Q: What surface of the target does this binder cover?

A: The target is an LSM domain-containing protein from Bacillales, and the binder is an antibody Fv. It covers a set of strands, their adjoining loops and a hydrophobic patch on a helix near the N-terminus. All structures and binding effects here are computed, not measured.

Q: The target sequence is: MAELLSSYIGRQIEVYLPNQFLEGTLLSVGDNSFLLAVRNGSYVDPAETLTIFYENVEAVRVLSLATA

The starting Fv is: VH: EVQLVESGGGLVQPGGSLRLSCAASGFTFSDYWMNWVRQAPGKGLEWVGQIRSKANGGTTHYAESVKGRFTISRDDSKNSLYLQMNSLKTEDTAVYYCARSGKSIKYLDYWGQGTTVTVSS VL: DIVMTQTPLSLSVTPGQPASISCKSSQSEIIINFKNIFNWVLQKPGQSPQRLIYEASNRFSGVPDRFSGSGSGTDFTLKISRVEAEDVGVYYCMQSLRPYTFGQGTKLEIK

Predicted starting complex, target first:
Amino acid sequence: MAELLSSYIGRQIEVYLPNQFLEGTLLSVGDNSFLLAVRNGSYVDPAETLTIFYENVEAVRVLSLATA
Amino acid sequence: EVQLVESGGGLVQPGGSLRLSCAASGFTFSDYWMNWVRQAPGKGLEWVGQIRSKANGGTTHYAESVKGRFTISRDDSKNSLYLQMNSLKTEDTAVYYCARSGKSIKYLDYWGQGTTVTVSS
Amino acid sequence: DIVMTQTPLSLSVTPGQPASISCKSSQSEIIINFKNIFNWVLQKPGQSPQRLIYEASNRFSGVPDRFSGSGSGTDFTLKISRVEAEDVGVYYCMQSLRPYTFGQGTKLEIK
């Protein structure tokens, strides 16, 4: 669960929430939450860091991107 | 009570166009993501595409088989979902259902009765 | 796209007997499920599809408790403990990552 997610720090991911979809970079993984750097879906805003709590997450898809 | 009623189906020749409508009632339409799902005669269900609520950007997603040919739109003031189908192929022959995403976008909770599209020469 | 494969595709059951339908998803992508993304849908003869099970095991309101779902990862099962005449129809499993995809359907008949 959270331990699996920690293997993908630095990757681009899709995050599925009950009534929302986010795409961004997985920055760090904590005990109850993780940090995601997002661009707010289809609207272009400054990149934000969001705290995503595991209790609200339905699924995460790890995108096939080469990261540095 | 939630109701979804599709209309606009008919017979059309290959290469033609058709616009389907779905009238929604019994819920706050603007809050929900809406989907089109089709079923070819004697076949199973195929998801066609989805449009998000305006609060979630109002963006659309399509199955690869229809991308570039079909356009989903919504008019929240009329509680209506639309499917514009262009460059129709015989493979597009199906019953077309509108379906509401539930409180979790991971499931479809209500379906309309369907409208039939037949694409043949 | 995630391919959903159902078995069997057709099932004929004596009333009162159990039925079991299996669904497997392809997994060519790295997907971490915190909540289950699998659903079951029923299409009775001559009707539109209707909701049955969400998140692999939760019945929608009004669904009889003889229906139960289970499974995790890529393998999922729908069971009917005692099949009744009203249960005839085609059962579809569905996954809800983009794009949504359905299994081929399992036709349940009473013999």

How do the two meet?

A: Numbering is sequential along each chain, and binder residues carry VH or VL, so unprefixed residues are the target's. CDR-L1 runs along a target strand, with VL I30, VL I32 and VL F34 making backbone hydrogen bonds to V62, V60 and E58. VL I30 also rests against Y8, VL I32 against L4 and L5, and VL E29 forms a salt bridge with R61. In CDR-L3, VL L97 contacts Y16 and R61. VH R52 lies against F21, while VH N56 and VH I105 bond to the backbone of N19 and P18, respectively.

Q: What does VL I31V do?

A: It is predicted to boost binding greatly, and this variant becomes the incumbent, the design that further edits build on. In CDR-L1, the isoleucine only grazes V60 and R61, whereas valine settles against R61. VH W33 also gains contact with Q20, and VH R52 a hydrogen bond to the F21 backbone. Valine keeps the branching that suits a strand, and its smaller size may let the Fv seat better.

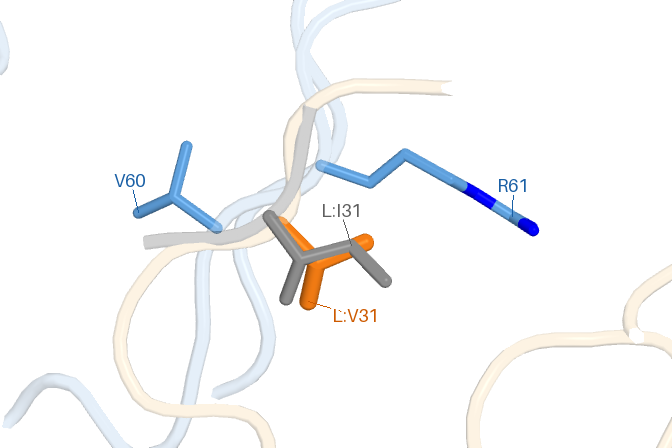
VL I31V is shown near target V60 and R61, with the old side chain gray, the new one orange and target residues blue. Throughout, dashed lines are the polar contacts of just the one model drawn; the text follows the consensus of the predictions, so the two can differ.

Q: What about VH I105P with VL I30E and VL N36P?

A: This variant is expected to reduce affinity, so the incumbent stays. VH P105 touches Y16 and F21 but lacks the backbone bond to P18, and VL P36 loses the bond to E58. VL E30 keeps its backbone pairing with V62, yet trades packing against Y8 and V62 for a salt bridge with R11. The pose shifts, and VH R52 finds salt bridges with E14 and E23. The new charge pairs apparently do not repay the losses.

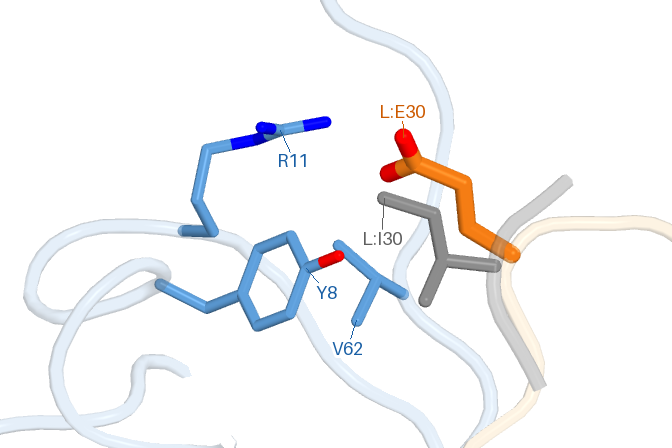
VL I30E is shown with target Y8, R11 and V62.

Q: How does VH R52K fare alongside VL E29R and VL N36S?

A: Together they are predicted to diminish binding sharply, and none is kept. In the incumbent, VH R52 holds F21, VL E29 engages R61 and S64, and VL N36 bonds to the E58 backbone. The variant cannot be placed reliably, so its contacts are unknown. Repulsion between VL R29 and R61 is plausible, but the edits are not separated.

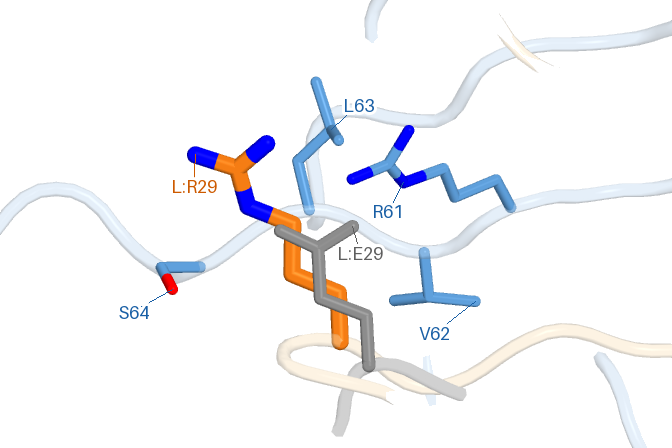
VL E29R is shown with target R61, V62, L63 and S64.

Q: And VL N36H alone?

A: It is expected to reduce affinity and is dropped. Asparagine hydrogen-bonds to the E58 backbone, while histidine merely leans on that residue. The VH contacts with Q20 and with the backbones of P18 and F21 also go. The ring may be unable to reproduce the small amide's bonding geometry.

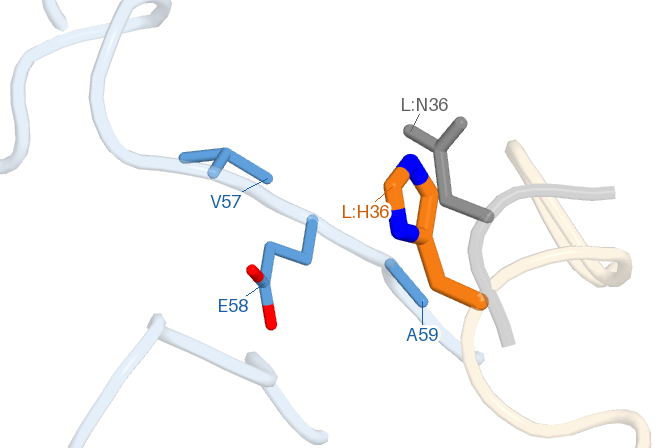
VL N36H is shown with target V57, E58 and A59.

Q: What happens with VL I30E by itself?

A: The edit is predicted to diminish binding, leaving the incumbent in place. Glutamate retains the contacts with Y8 and V62 and adds a salt bridge to R11, although VL E29 stops packing against R61. The contacts alone hardly explain the result. One possibility is that stripping water from a carboxylate beside this hydrophobic patch costs more than the salt bridge returns.

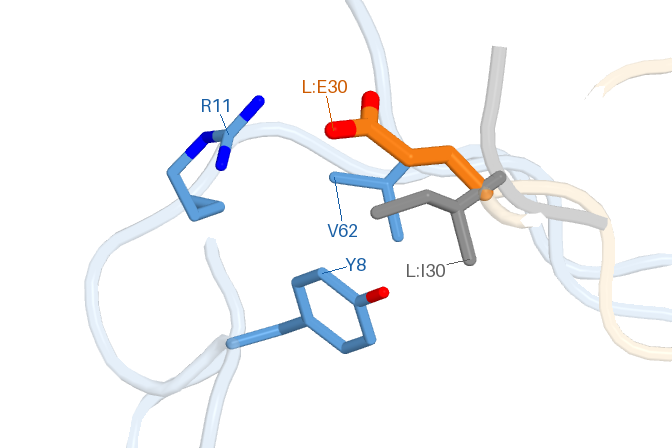
VL I30E appears beside target Y8, R11 and V62.

Q: What comes of VH R52Q, VH I105G and VL V31I?

A: That combination is expected to reduce affinity and is set aside. VH Q52 gives up arginine's hold on F21, and VH G105 loses the backbone bond to P18. VL I31 still contacts R61, but VH W33 leaves Q20 and VL I37 leaves A59. Undoing the favorable valine edit probably contributes, though the VH edits may too.

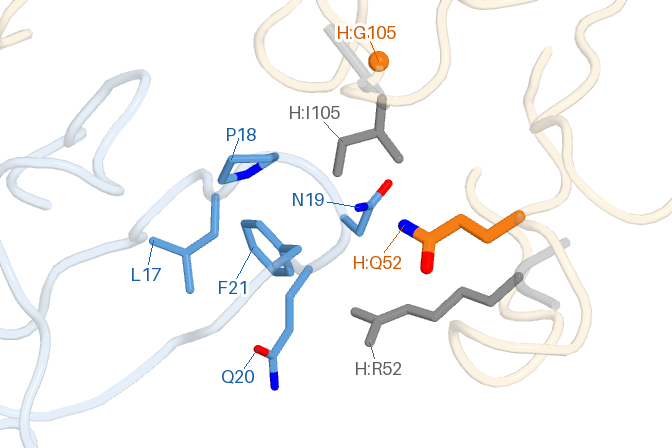
VH I105G and VH R52Q are shown with target L17, P18, N19, Q20 and F21.

Q: Suppose CDR-L1 takes VL I30E, VL I32F and VL N33I together?

A: These are predicted to diminish binding severely, and the incumbent stands. Beforehand, VL I30 covers Y8 and V62, VL I32 fits against L4, L5 and V60, and VL N33 only brushes the target. Afterwards no dependable pose emerges. Phenylalanine might crowd the helix, compounding the cost of the glutamate, but that is conjecture.

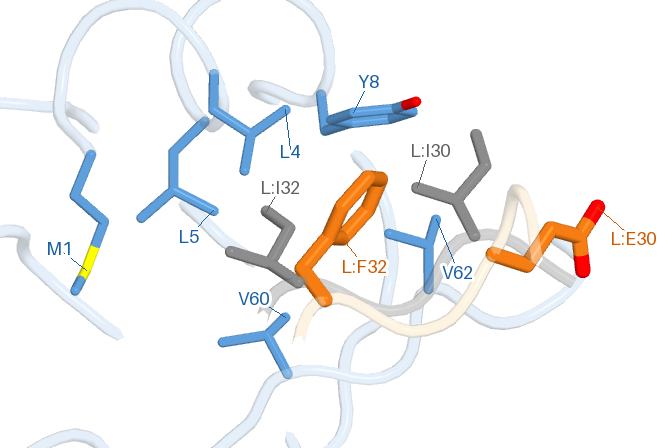
VL I32F and VL I30E are shown with target M1, L4, L5, Y8, V60 and V62.

Q: And VL I30E with VL I32M and VL N33R?

A: This set is expected to reduce affinity, so it is not retained. Flexible VL M32 keeps isoleucine's contacts and extends to M1 and Y8, while VL R33 bonds to the backbones of Y54 and V57. However, VL E30 keeps only its backbone bond, and VL E29 loses its salt bridge with R61. Gains in one part of the loop seem outweighed by losses in another.

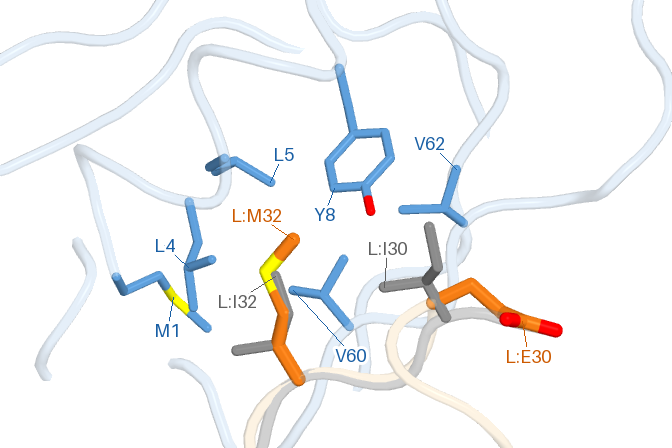
VL I32M and VL I30E are shown with target M1, L4, L5, Y8, V60 and V62.

Q: What do VH I105N, VH Y107G and VL I30P do?

A: They are expected to enhance affinity, and the variant becomes the incumbent. VL P30 preserves the packing against Y8 and V62 and the backbone bond to V62; proline is nonpolar and may also stiffen the loop. In CDR-H3, VH N105 exchanges the P18 bond for contact with E58, and VH position 107 has no lasting contact before or after. Some interactions disappear, including the VL E29 salt bridge, so the contacts do not fully explain the gain, and no single edit can claim it.

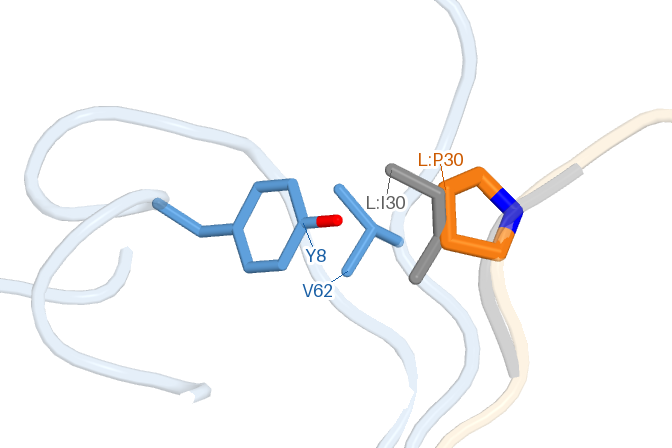
VL I30P is shown with target Y8 and V62.

Q: How about VH G58Y, VH K103Y and VL N58K?

A: Predicted binding is essentially unchanged, and the incumbent remains. VH position 58 and VL position 58 make no steady contact in either form, and VH Y103 lies against N19 as the lysine does. VL E29 regains its salt bridge and packs against S64, while VL N36 loses packing with E58, changes that may roughly cancel.

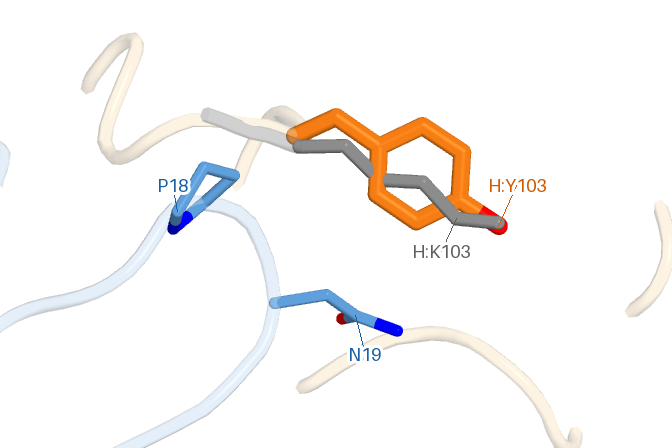
VH K103Y is shown with target P18 and N19.

Q: What if VH K103Y comes with VH R52Q and VL Y100P?

A: This variant is predicted to boost binding, and all three edits enter the incumbent. VH Y103 keeps the contact with N19, VH Q52 only skims F21 where arginine packs, and VL position 100 stays without a steady partner. Elsewhere, VL E29 recovers its salt bridge and VL I32 packs against V60. The benefit may therefore be indirect, through how CDR-L1 sits, and cannot be assigned to one edit.

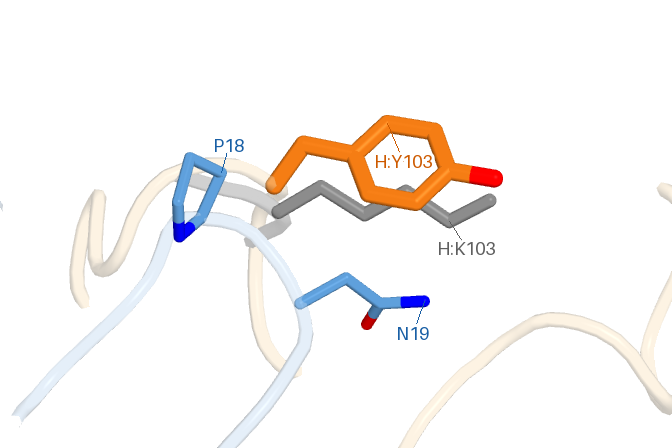
VH K103Y appears beside target P18 and N19.

Q: What is the effect of VL E29F?

A: It is expected to reduce affinity drastically and is discarded. The glutamate pairs with R61, lies along L63 and hydrogen-bonds to the side chain and backbone of S64. With phenylalanine, the binding arrangement is too uncertain to describe. An aromatic ring supplies neither the charge nor those hydrogen bonds, which suggests that this polar network is an anchor.

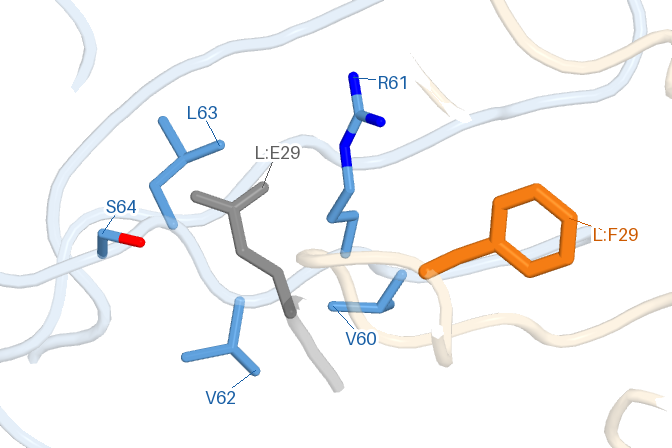
VL E29F, laid onto the earlier design's pose, is shown with target V60, R61, V62, L63 and S64.

Q: How do VH W33Y, VH S104H and VL L97Y fare?

A: They are predicted to diminish binding strongly, so the incumbent holds. VH Y33 scarcely reaches N19 and Q20, where tryptophan packs. VH H104 touches P18 without serine's backbone bond. VL Y97 keeps leucine's partners and adds E14, but VL P30 loses Y8 and VH N105 loses a bond to the L17 backbone. The bulkier histidine and VL tyrosine may push neighboring loops out of place.

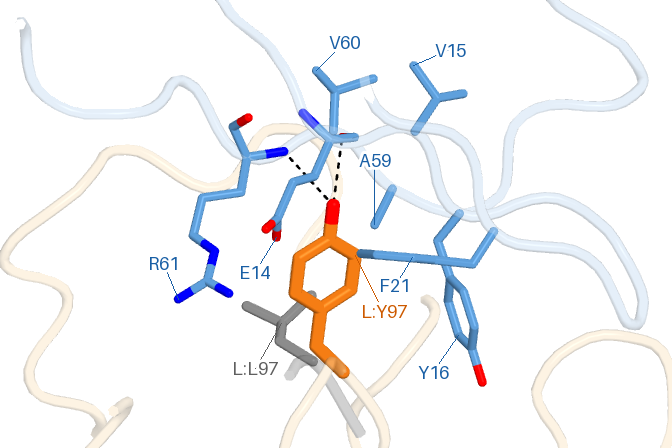
VL L97Y is shown with target E14, V15, Y16, F21, A59, V60 and R61.

Q: What about VH S104L, VL P30N and VL N36D?

A: Expected affinity is greatly reduced, and the edits are not kept. The original residues bond to the backbones of P18, V62 and E58, respectively, while the variant has no trustworthy pose. VL D36 could be repelled by E58, and polar VL N30 may suit Y8 and V62 poorly, but neither cause is isolated.

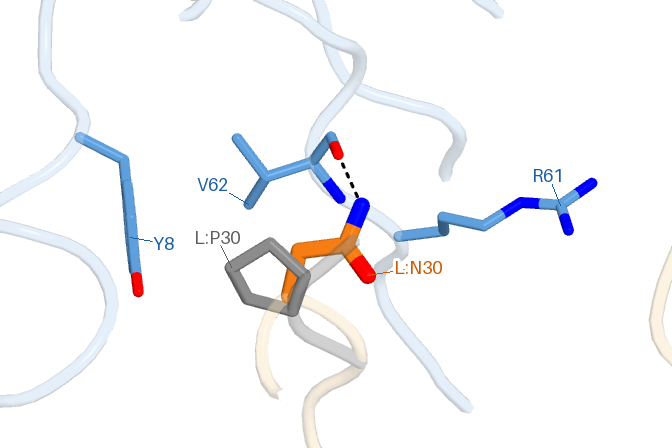
VL P30N is shown with target Y8, R61 and V62.

Q: And VH S104R, VH N105E and VL L97W?

A: This variant is predicted to diminish binding substantially, and the incumbent is unchanged. VH R104 touches P18 but loses the backbone bond, and VH E105 leaves L17 and E58, perhaps repelled by the latter. VL W97 spreads beyond Y16 and R61 to E14, F21, A59 and V60. Yet the pose moves, breaking the VL E29 salt bridge and the packing of VL P30. A large side chain can apparently gain local contacts at the expense of the overall fit.

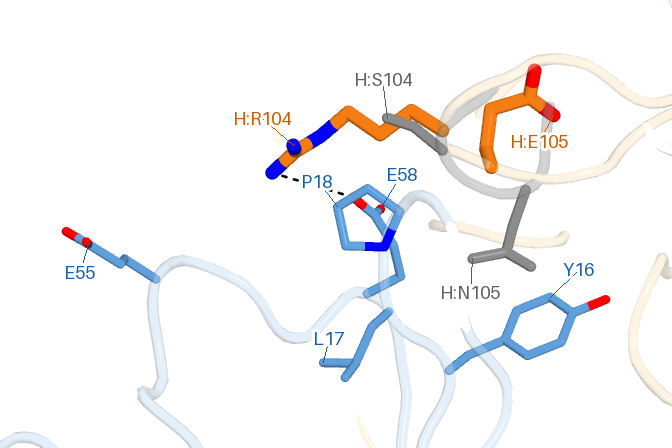
VH S104R and VH N105E are shown with target Y16, L17, P18, E55 and E58.

Q: Which design comes out best overall?

A: The incumbent carrying VH R52Q, VH K103Y, VH I105N, VH Y107G, VL I30P, VL I31V and VL Y100P. It is expected to enhance affinity greatly over the start, and its interface is modelled with confidence.

Its sequence is: VH: EVQLVESGGGLVQPGGSLRLSCAASGFTFSDYWMNWVRQAPGKGLEWVGQIQSKANGGTTHYAESVKGRFTISRDDSKNSLYLQMNSLKTEDTAVYYCARSGYSNKGLDYWGQGTTVTVSS VL: DIVMTQTPLSLSVTPGQPASISCKSSQSEPVINFKNIFNWVLQKPGQSPQRLIYEASNRFSGVPDRFSGSGSGTDFTLKISRVEAEDVGVYYCMQSLRPPTFGQGTKLEIK

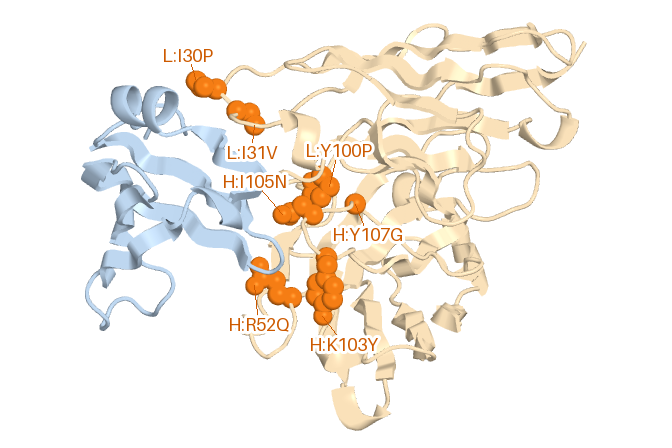
The whole final complex is shown with the target pale blue, the binder pale orange and side chains that differ from the start as orange spheres.

Q: What does this target want from a binder?

A: The predictions favor a CDR-L1 that pairs with the backbone of V60 and V62. Along it, they prefer glutamate at VL 29 for R61 and S64, a nonpolar residue at VL 30 for Y8 and V62, compact valine at VL 31, and asparagine at VL 36 for the E58 backbone. Single edits support each of those choices.

With less direct evidence, they favor aliphatic side chains at VL 32, against L4 and L5, and at VL 97, against Y16 and R61. VH W33 covers N19 and Q20, while small polar residues at VH 104 and VH 105 bond to the backbone of P18 and L17.

They disfavor glutamate at VL 30, replacing the acid at VL 29 and, in the combinations tried, bulk at VH 104 and VL 97. An added salt bridge or a broader contact brings no predicted benefit in these variants when it comes with a loosened hold by CDR-L1.